# Changes to a minibinder against acylphosphatase

The target was acylphosphatase from Sorangium cellulosum.

Target sequence: MGLKQVQLFVRGRVQGVFFRASTQREAKRLGLTGWVKNRSDGSVEVLAEGEEDELKELIAWANRGPSAARVERVDVRWRGFSGDFFDFRITD

Starting binder sequence: QPLAETPEFRRALEELLRPPLAGVKGEPTNRELADAAEAFLEFSTEGDPEDRANMRAAVAYLRSRQ

Here is the predicted structure of the unmutated complex.
Amino acid sequence: MGLKQVQLFVRGRVQGVFFRASTQREAKRLGLTGWVKNRSDGSVEVLAEGEEDELKELIAWANRGPSAARVERVDVRWRGFSGDFFDFRITD
Amino acid sequence: QPLAETPEFRRALEELLRPPLAGVKGEPTNRELADAAEAFLEFSTEGDPEDRANMRAAVAYLRSRQ
Repeated sequence: MGLKQVQLFVRGRVQGVFFRASTQREAKRLGLTGWVKNRSDGSVEVLAEGEEDELKELIAWANRGPSAARVERVDVRWRGFSGDFFDFRITD
Repeated sequence: QPLAETPEFRRALEELLRPPLAGVKGEPTNRELADAAEAFLEFSTEGDPEDRANMRAAVAYLRSRQ
């Protein structure tokens, strides 16, 4: 119960499968702000802020991903709320 | 088997394109899904180049199976 920030590193077959677009849709549905990007090592990185319960729901979703994804691991790092984000964007 | 030809990728397309497919009753046909994906590619020029390449390959596959 309270505003937090979480950073996720999603590993597996997670690029080329609409992961970034699907993450943006899910984050917006949950009222979360932040961004999602592809990393050169093949992982997907997410930075999300909002209510802790909704962030937990985003983490649970990221462990499944879109149907074509094969998520092997999600590394989760909890942090304090920054207030720096006002939308949820796909970025580089 | 190419990723774009797998049932998992078809399901991912259906999930992504649910709003444009809202008028389709039941499971979309290959043609309906290919049409929605092509519209997405035409109107949504942003996005992951790998996603878009795989989506184009899926459209070609779906149309070849009509």

All structures and outcomes described here were predicted by computation, and none was measured experimentally.

## E50L

Binder residue E50, in helix 3, lay against target G16. With leucine there, the candidate ranked higher and became the incumbent. L50 touched target Q15 as well as G16, and a nonpolar side chain may cover this loop more easily than a carboxylate that must shed water.

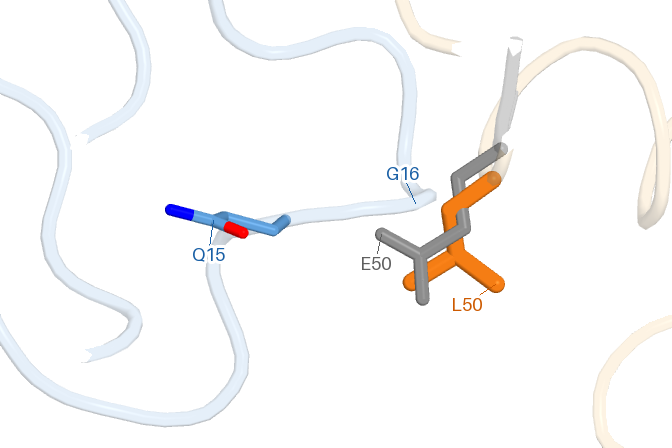
E50L beside target Q15 and G16, with the old side chain gray, the new one orange and target residues blue. These views use one predicted model apiece and draw its polar contacts as dashes; the description keeps to bonds found in a majority of the models.

## A12M/P20E

In helix 1, A12 touched target F18 and A68, while P20 made no lasting contact. The modelled interface improved, and both changes were carried forward.

M12 reached target V17, F18, P66, S67 and A68, whereas E20 found no regular partner. Binder F40 gained contact with target F18 as binder F9 and L13 lost it, and binder E8 left target A68. Methionine plausibly filled the space between two target loops, although neither change was tested alone.

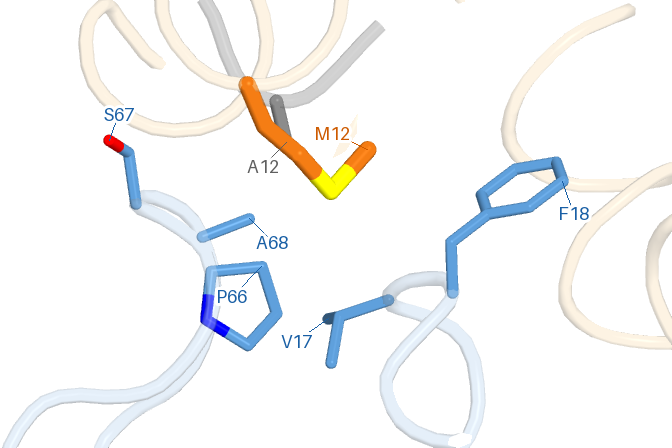
A12M with target V17, F18, P66, S67 and A68.

## L16I

L16, in helix 1, rested on target F18. The isoleucine candidate ranked lower and was dropped. I16 still touched that ring, so the contacts did not explain the loss; branching near the backbone may have suited the helix less well.

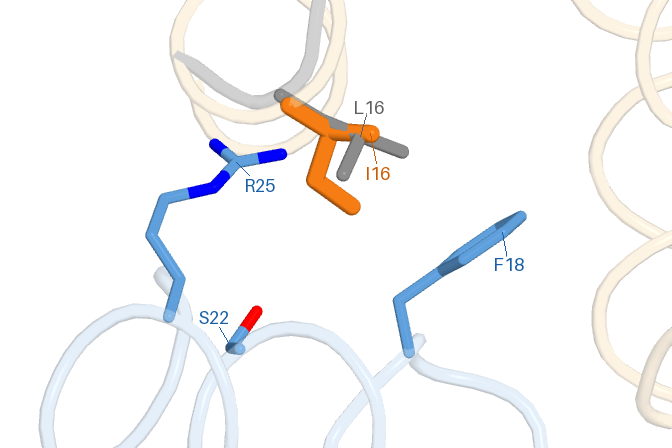
L16I with target F18, S22 and R25.

## E46L

The binder's loop residue E46 only grazed target F18, A21 and Q24. Leucine left the ranking essentially unchanged, and the incumbent stayed. L46 settled against target A21, apparently for little net benefit.

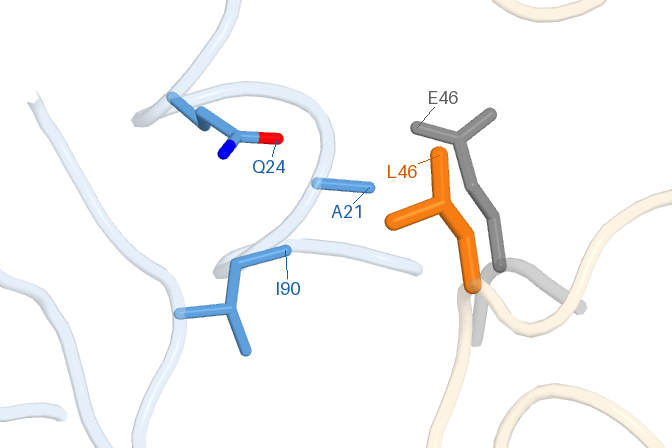
E46L with target A21, Q24 and I90.

## L3H

L3, in the binder's N-terminal loop, brushed target R13, G16, V17 and A68. With histidine, the modelled interface deteriorated sharply. The binder could not be placed reliably, and leucine's faint contacts did not account for so large an effect.

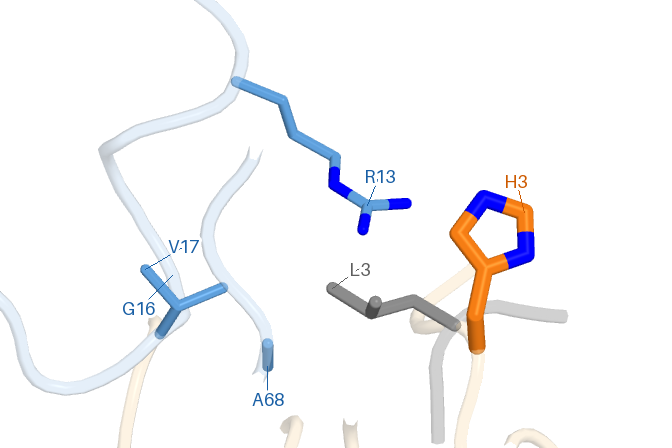
L3H overlaid on the incumbent's pose, with target R13, G16, V17 and A68.

## D51N

D51, in helix 3, hydrogen-bonded to the backbone of target G16, V17 and F18 and lay against G16 and F18. The asparagine candidate ranked far lower, and its position on the target was uncertain. A carboxylate is well suited to a loop of backbone NH groups. The similarly sized amide lacks the charge and swaps an acceptor for a donor, which probably spoiled that match.

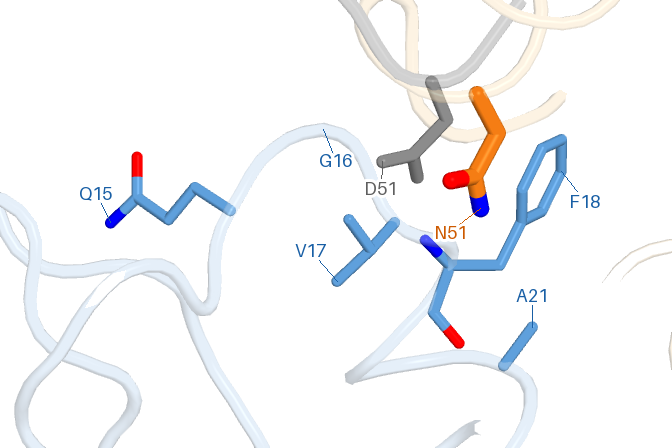
D51N overlaid on the incumbent's pose, with target Q15, G16, V17, F18 and A21.

## P49D

P49, at the start of helix 3, had no persistent contact with the target. Aspartate ranked higher, giving a new incumbent. D49 had no such contact either, but binder L16 gained packing against target R25, and binder R11 lost it with target S67. The benefit was presumably indirect, perhaps because negative charge stabilizes a helix's N-terminal end.

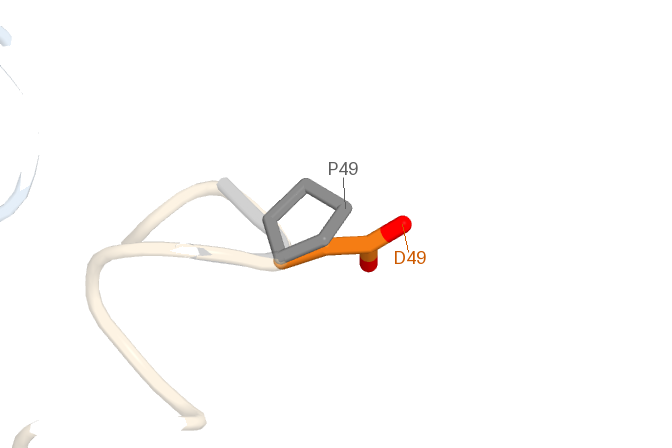
P49D, with no target residue near enough to draw.

## M12Y/E46M

In this incumbent, M12 sat among target V17, F18, P66, S67 and A68, while E46 touched target A21 and formed a salt bridge with target R25. The paired change ranked far lower and yielded no dependable binding arrangement. A rigid ring might not fit where methionine did, and M46 could not keep the salt bridge, but the effects were not separated.

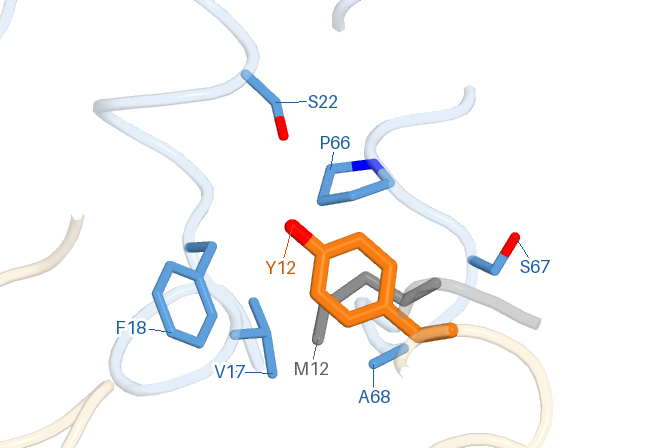
M12Y with target V17, F18, S22, P66, S67 and A68.

## M55E

M55, in helix 3, leaned on target F18. Introducing glutamate made the modelled interface deteriorate severely, leaving the binder's placement unresolved. Burying a charge beside the phenyl ring was probably costly.

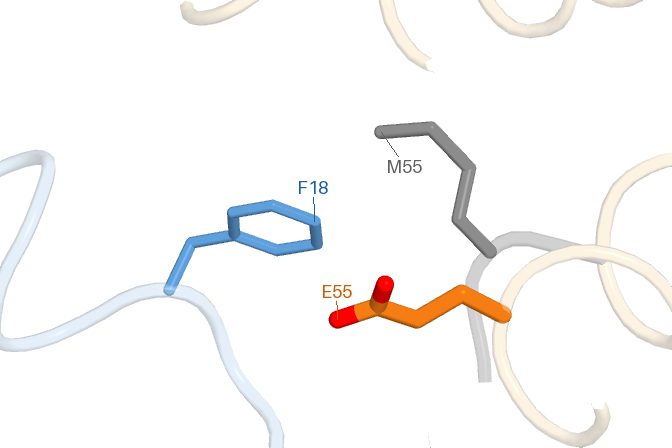
M55E overlaid on the incumbent's pose, with target F18.

## E46L again

Leucine was tried again at binder position 46, where glutamate now touched target A21 and paired with target R25. This time the candidate ranked lower.

L46 kept the A21 contact without the salt bridge, and binder L16 lost its packing on R25. Binder E15 gained a backbone hydrogen bond with R25, and binder D48 gained packing on target R20. The once neutral change probably hurt because there was now a salt bridge to lose.

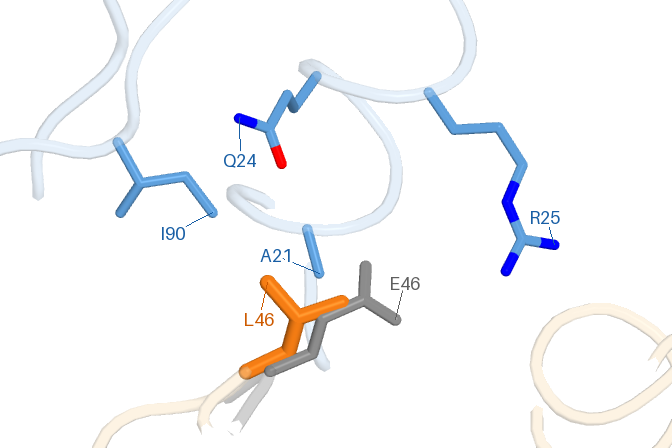
E46L with target A21, Q24, R25 and I90.

## L3P/M55R

Binder L3 lay against target R13, and binder M55 against target F18. Replacing both produced a candidate that ranked far lower and had no trustworthy pose. Proline may have constrained the loop, or arginine may have brought charge into a nonpolar contact; either could have been responsible.

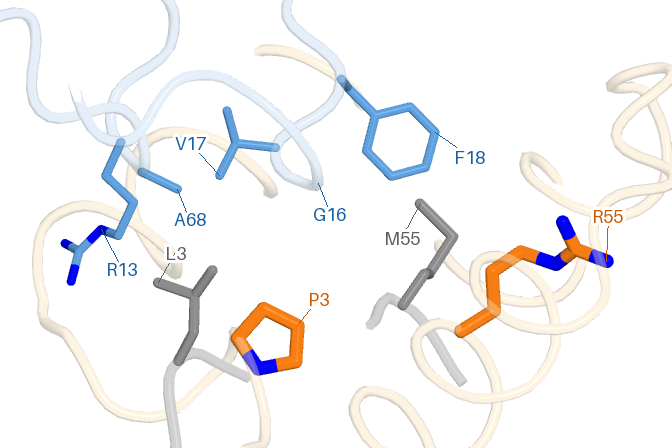
L3P/M55R overlaid on the incumbent's pose, with target R13, G16, V17, F18 and A68.

## M55Y

The next candidate put tyrosine where M55 met target F18. The modelled interface deteriorated greatly. Y55 still touched F18, but binder M12 lost that contact, and binder L16 lost its packing and backbone hydrogen bond with target R25. New packing by binder D48 on target R20 and binder L50 on target Q15 did not compensate. The bulky ring may have displaced helix 1.

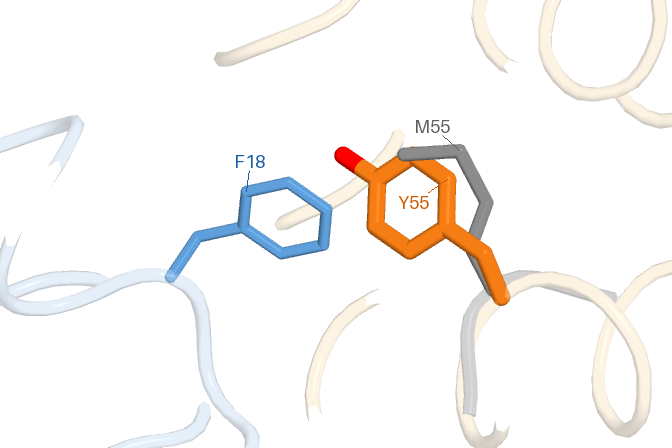
M55Y with target F18.

## F9I

F9, in helix 1, contacted target A68. Isoleucine ranked far lower. The A68 contact survived, leaving the result unexplained, although the larger ring may have supported the binder's own fold.

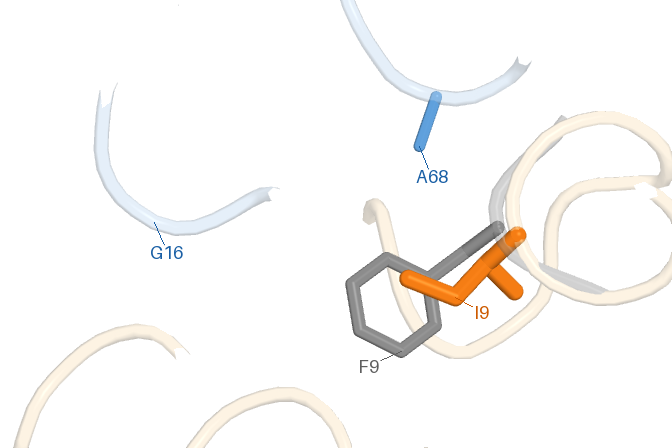
F9I with target G16 and A68.

## L50R/D51W

Binder L50 touched target G16, while D51 hydrogen-bonded to the target backbone from G16 to F18. This candidate ranked far below the incumbent. The binder took a different pose in which neither new residue held a contact. Loss of the aspartate was a likely cause, given D51N, but R50 may have contributed.

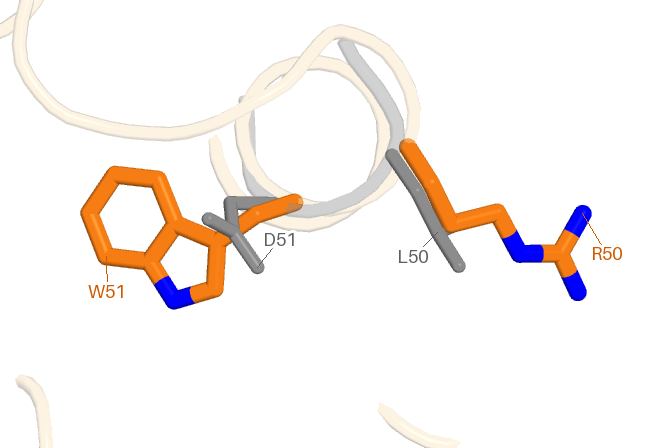
L50R/D51W with the old binder overlaid on the new pose and no target residue near enough to draw.

## E46D

This change shortened binder E46, the partner of target A21 and R25, while preserving its charge. The modelled interface deteriorated. D46 only skimmed target F18, the salt bridge disappeared, and binder L16 no longer packed against R25. Aspartate appeared to lack the necessary reach.

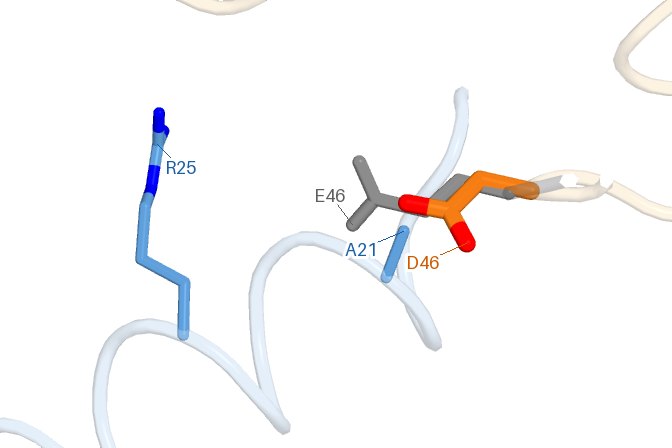
E46D with target A21 and R25.

## L3Y

Tyrosine replaced binder L3, which rested on target R13. The candidate ranked far lower, even though Y3 kept R13, added target V17 and hydrogen-bonded to the backbone of target A68. These contacts offered no explanation, and showed that touching more of the target need not improve a design.

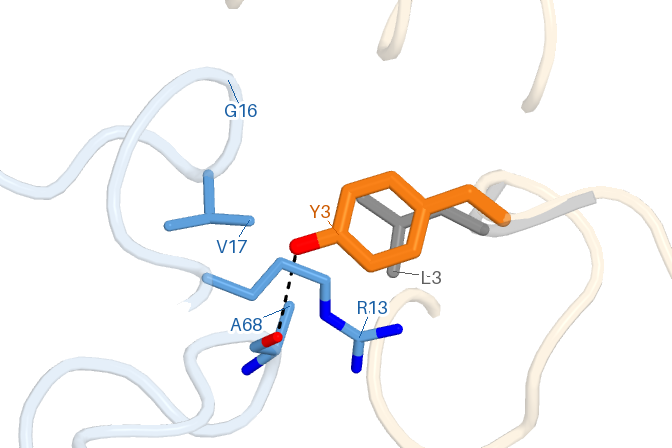
L3Y with target R13, G16, V17 and A68.

## L16R/E20P

Binder L16 packed against target F18 and R25 and shared a backbone hydrogen bond with the latter; E20, here reverting to proline, had no stable partner. Together the changes ranked lower.

R16 retained F18 and hydrogen-bonded to target S22, but brought its positive charge close to R25. P20 stayed unengaged, while binder R11 and L50 gained contact with target S67 and Q15, respectively. Repulsion was a plausible cause, though the proline could also have mattered.

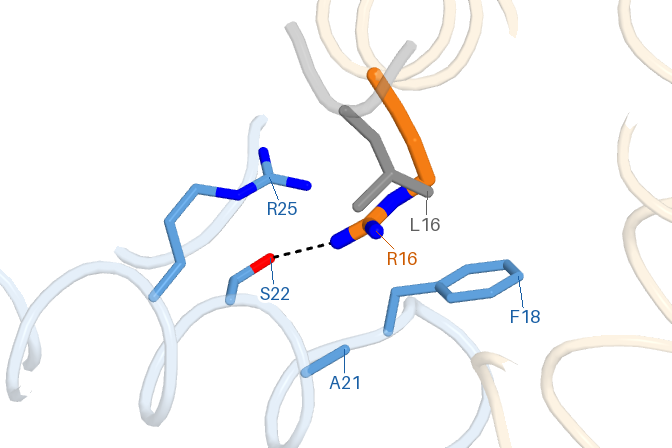
L16R with target F18, A21, S22 and R25.

## R11E/E46I

R11, in helix 1, scarcely reached target S67, while E46 engaged target A21 and R25. With both replaced, the modelled interface deteriorated.

E11 packed against and hydrogen-bonded to S67, and binder E15 gained a backbone hydrogen bond with R25. However, I46 only grazed target F18 and A21, and binder L16 lost its R25 packing. The missing salt bridge may have outweighed the gains, but R11E was never tested alone.

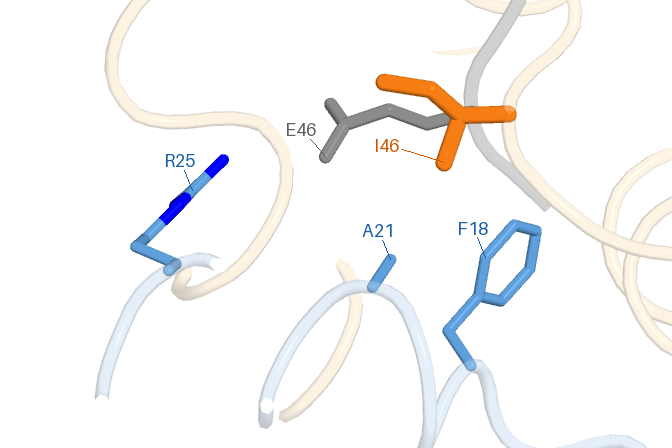
E46I with target F18, A21 and R25.

## The final design and what the target favors

The best design combined A12M/P20E/P49D/E50L. It ranked far higher than the start, and its interface was predicted with confidence.

Final binder sequence: QPLAETPEFRRMLEELLRPELAGVKGEPTNRELADAAEAFLEFSTEGDDLDRANMRAAVAYLRSRQ

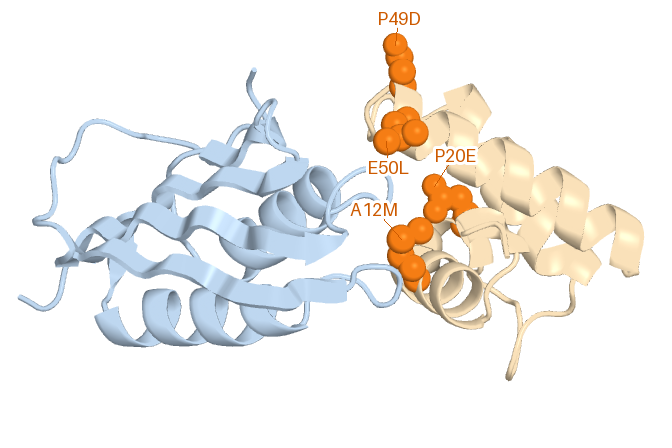
The final complex, with the target pale blue, the binder pale orange and side chains differing from the start as orange spheres.

The predictions favored a binder that met the target's G16–F18 backbone with aspartate at position 51, flanked by a nonpolar L50 and a hydrogen-bonding N54. They also favored nonpolar side chains around target F18: flexible methionines at binder positions 12 and 55, together with L16 and F40. Acidic residues faced the target's arginines, with the long E46 reaching target R25 and D48, which was never varied, pairing with target R20. At the edge, binder L3 and F9 covered target R13 and A68, and both ranked far above their replacements.

The predictions disfavored replacing binder D51, placing charge or an aromatic ring at 55, using isoleucine at 16, and shortening or neutralizing E46 once its salt bridge had formed. Tyrosine at 12 and arginine at 16 also looked unfavorable, although each was tried only alongside another change.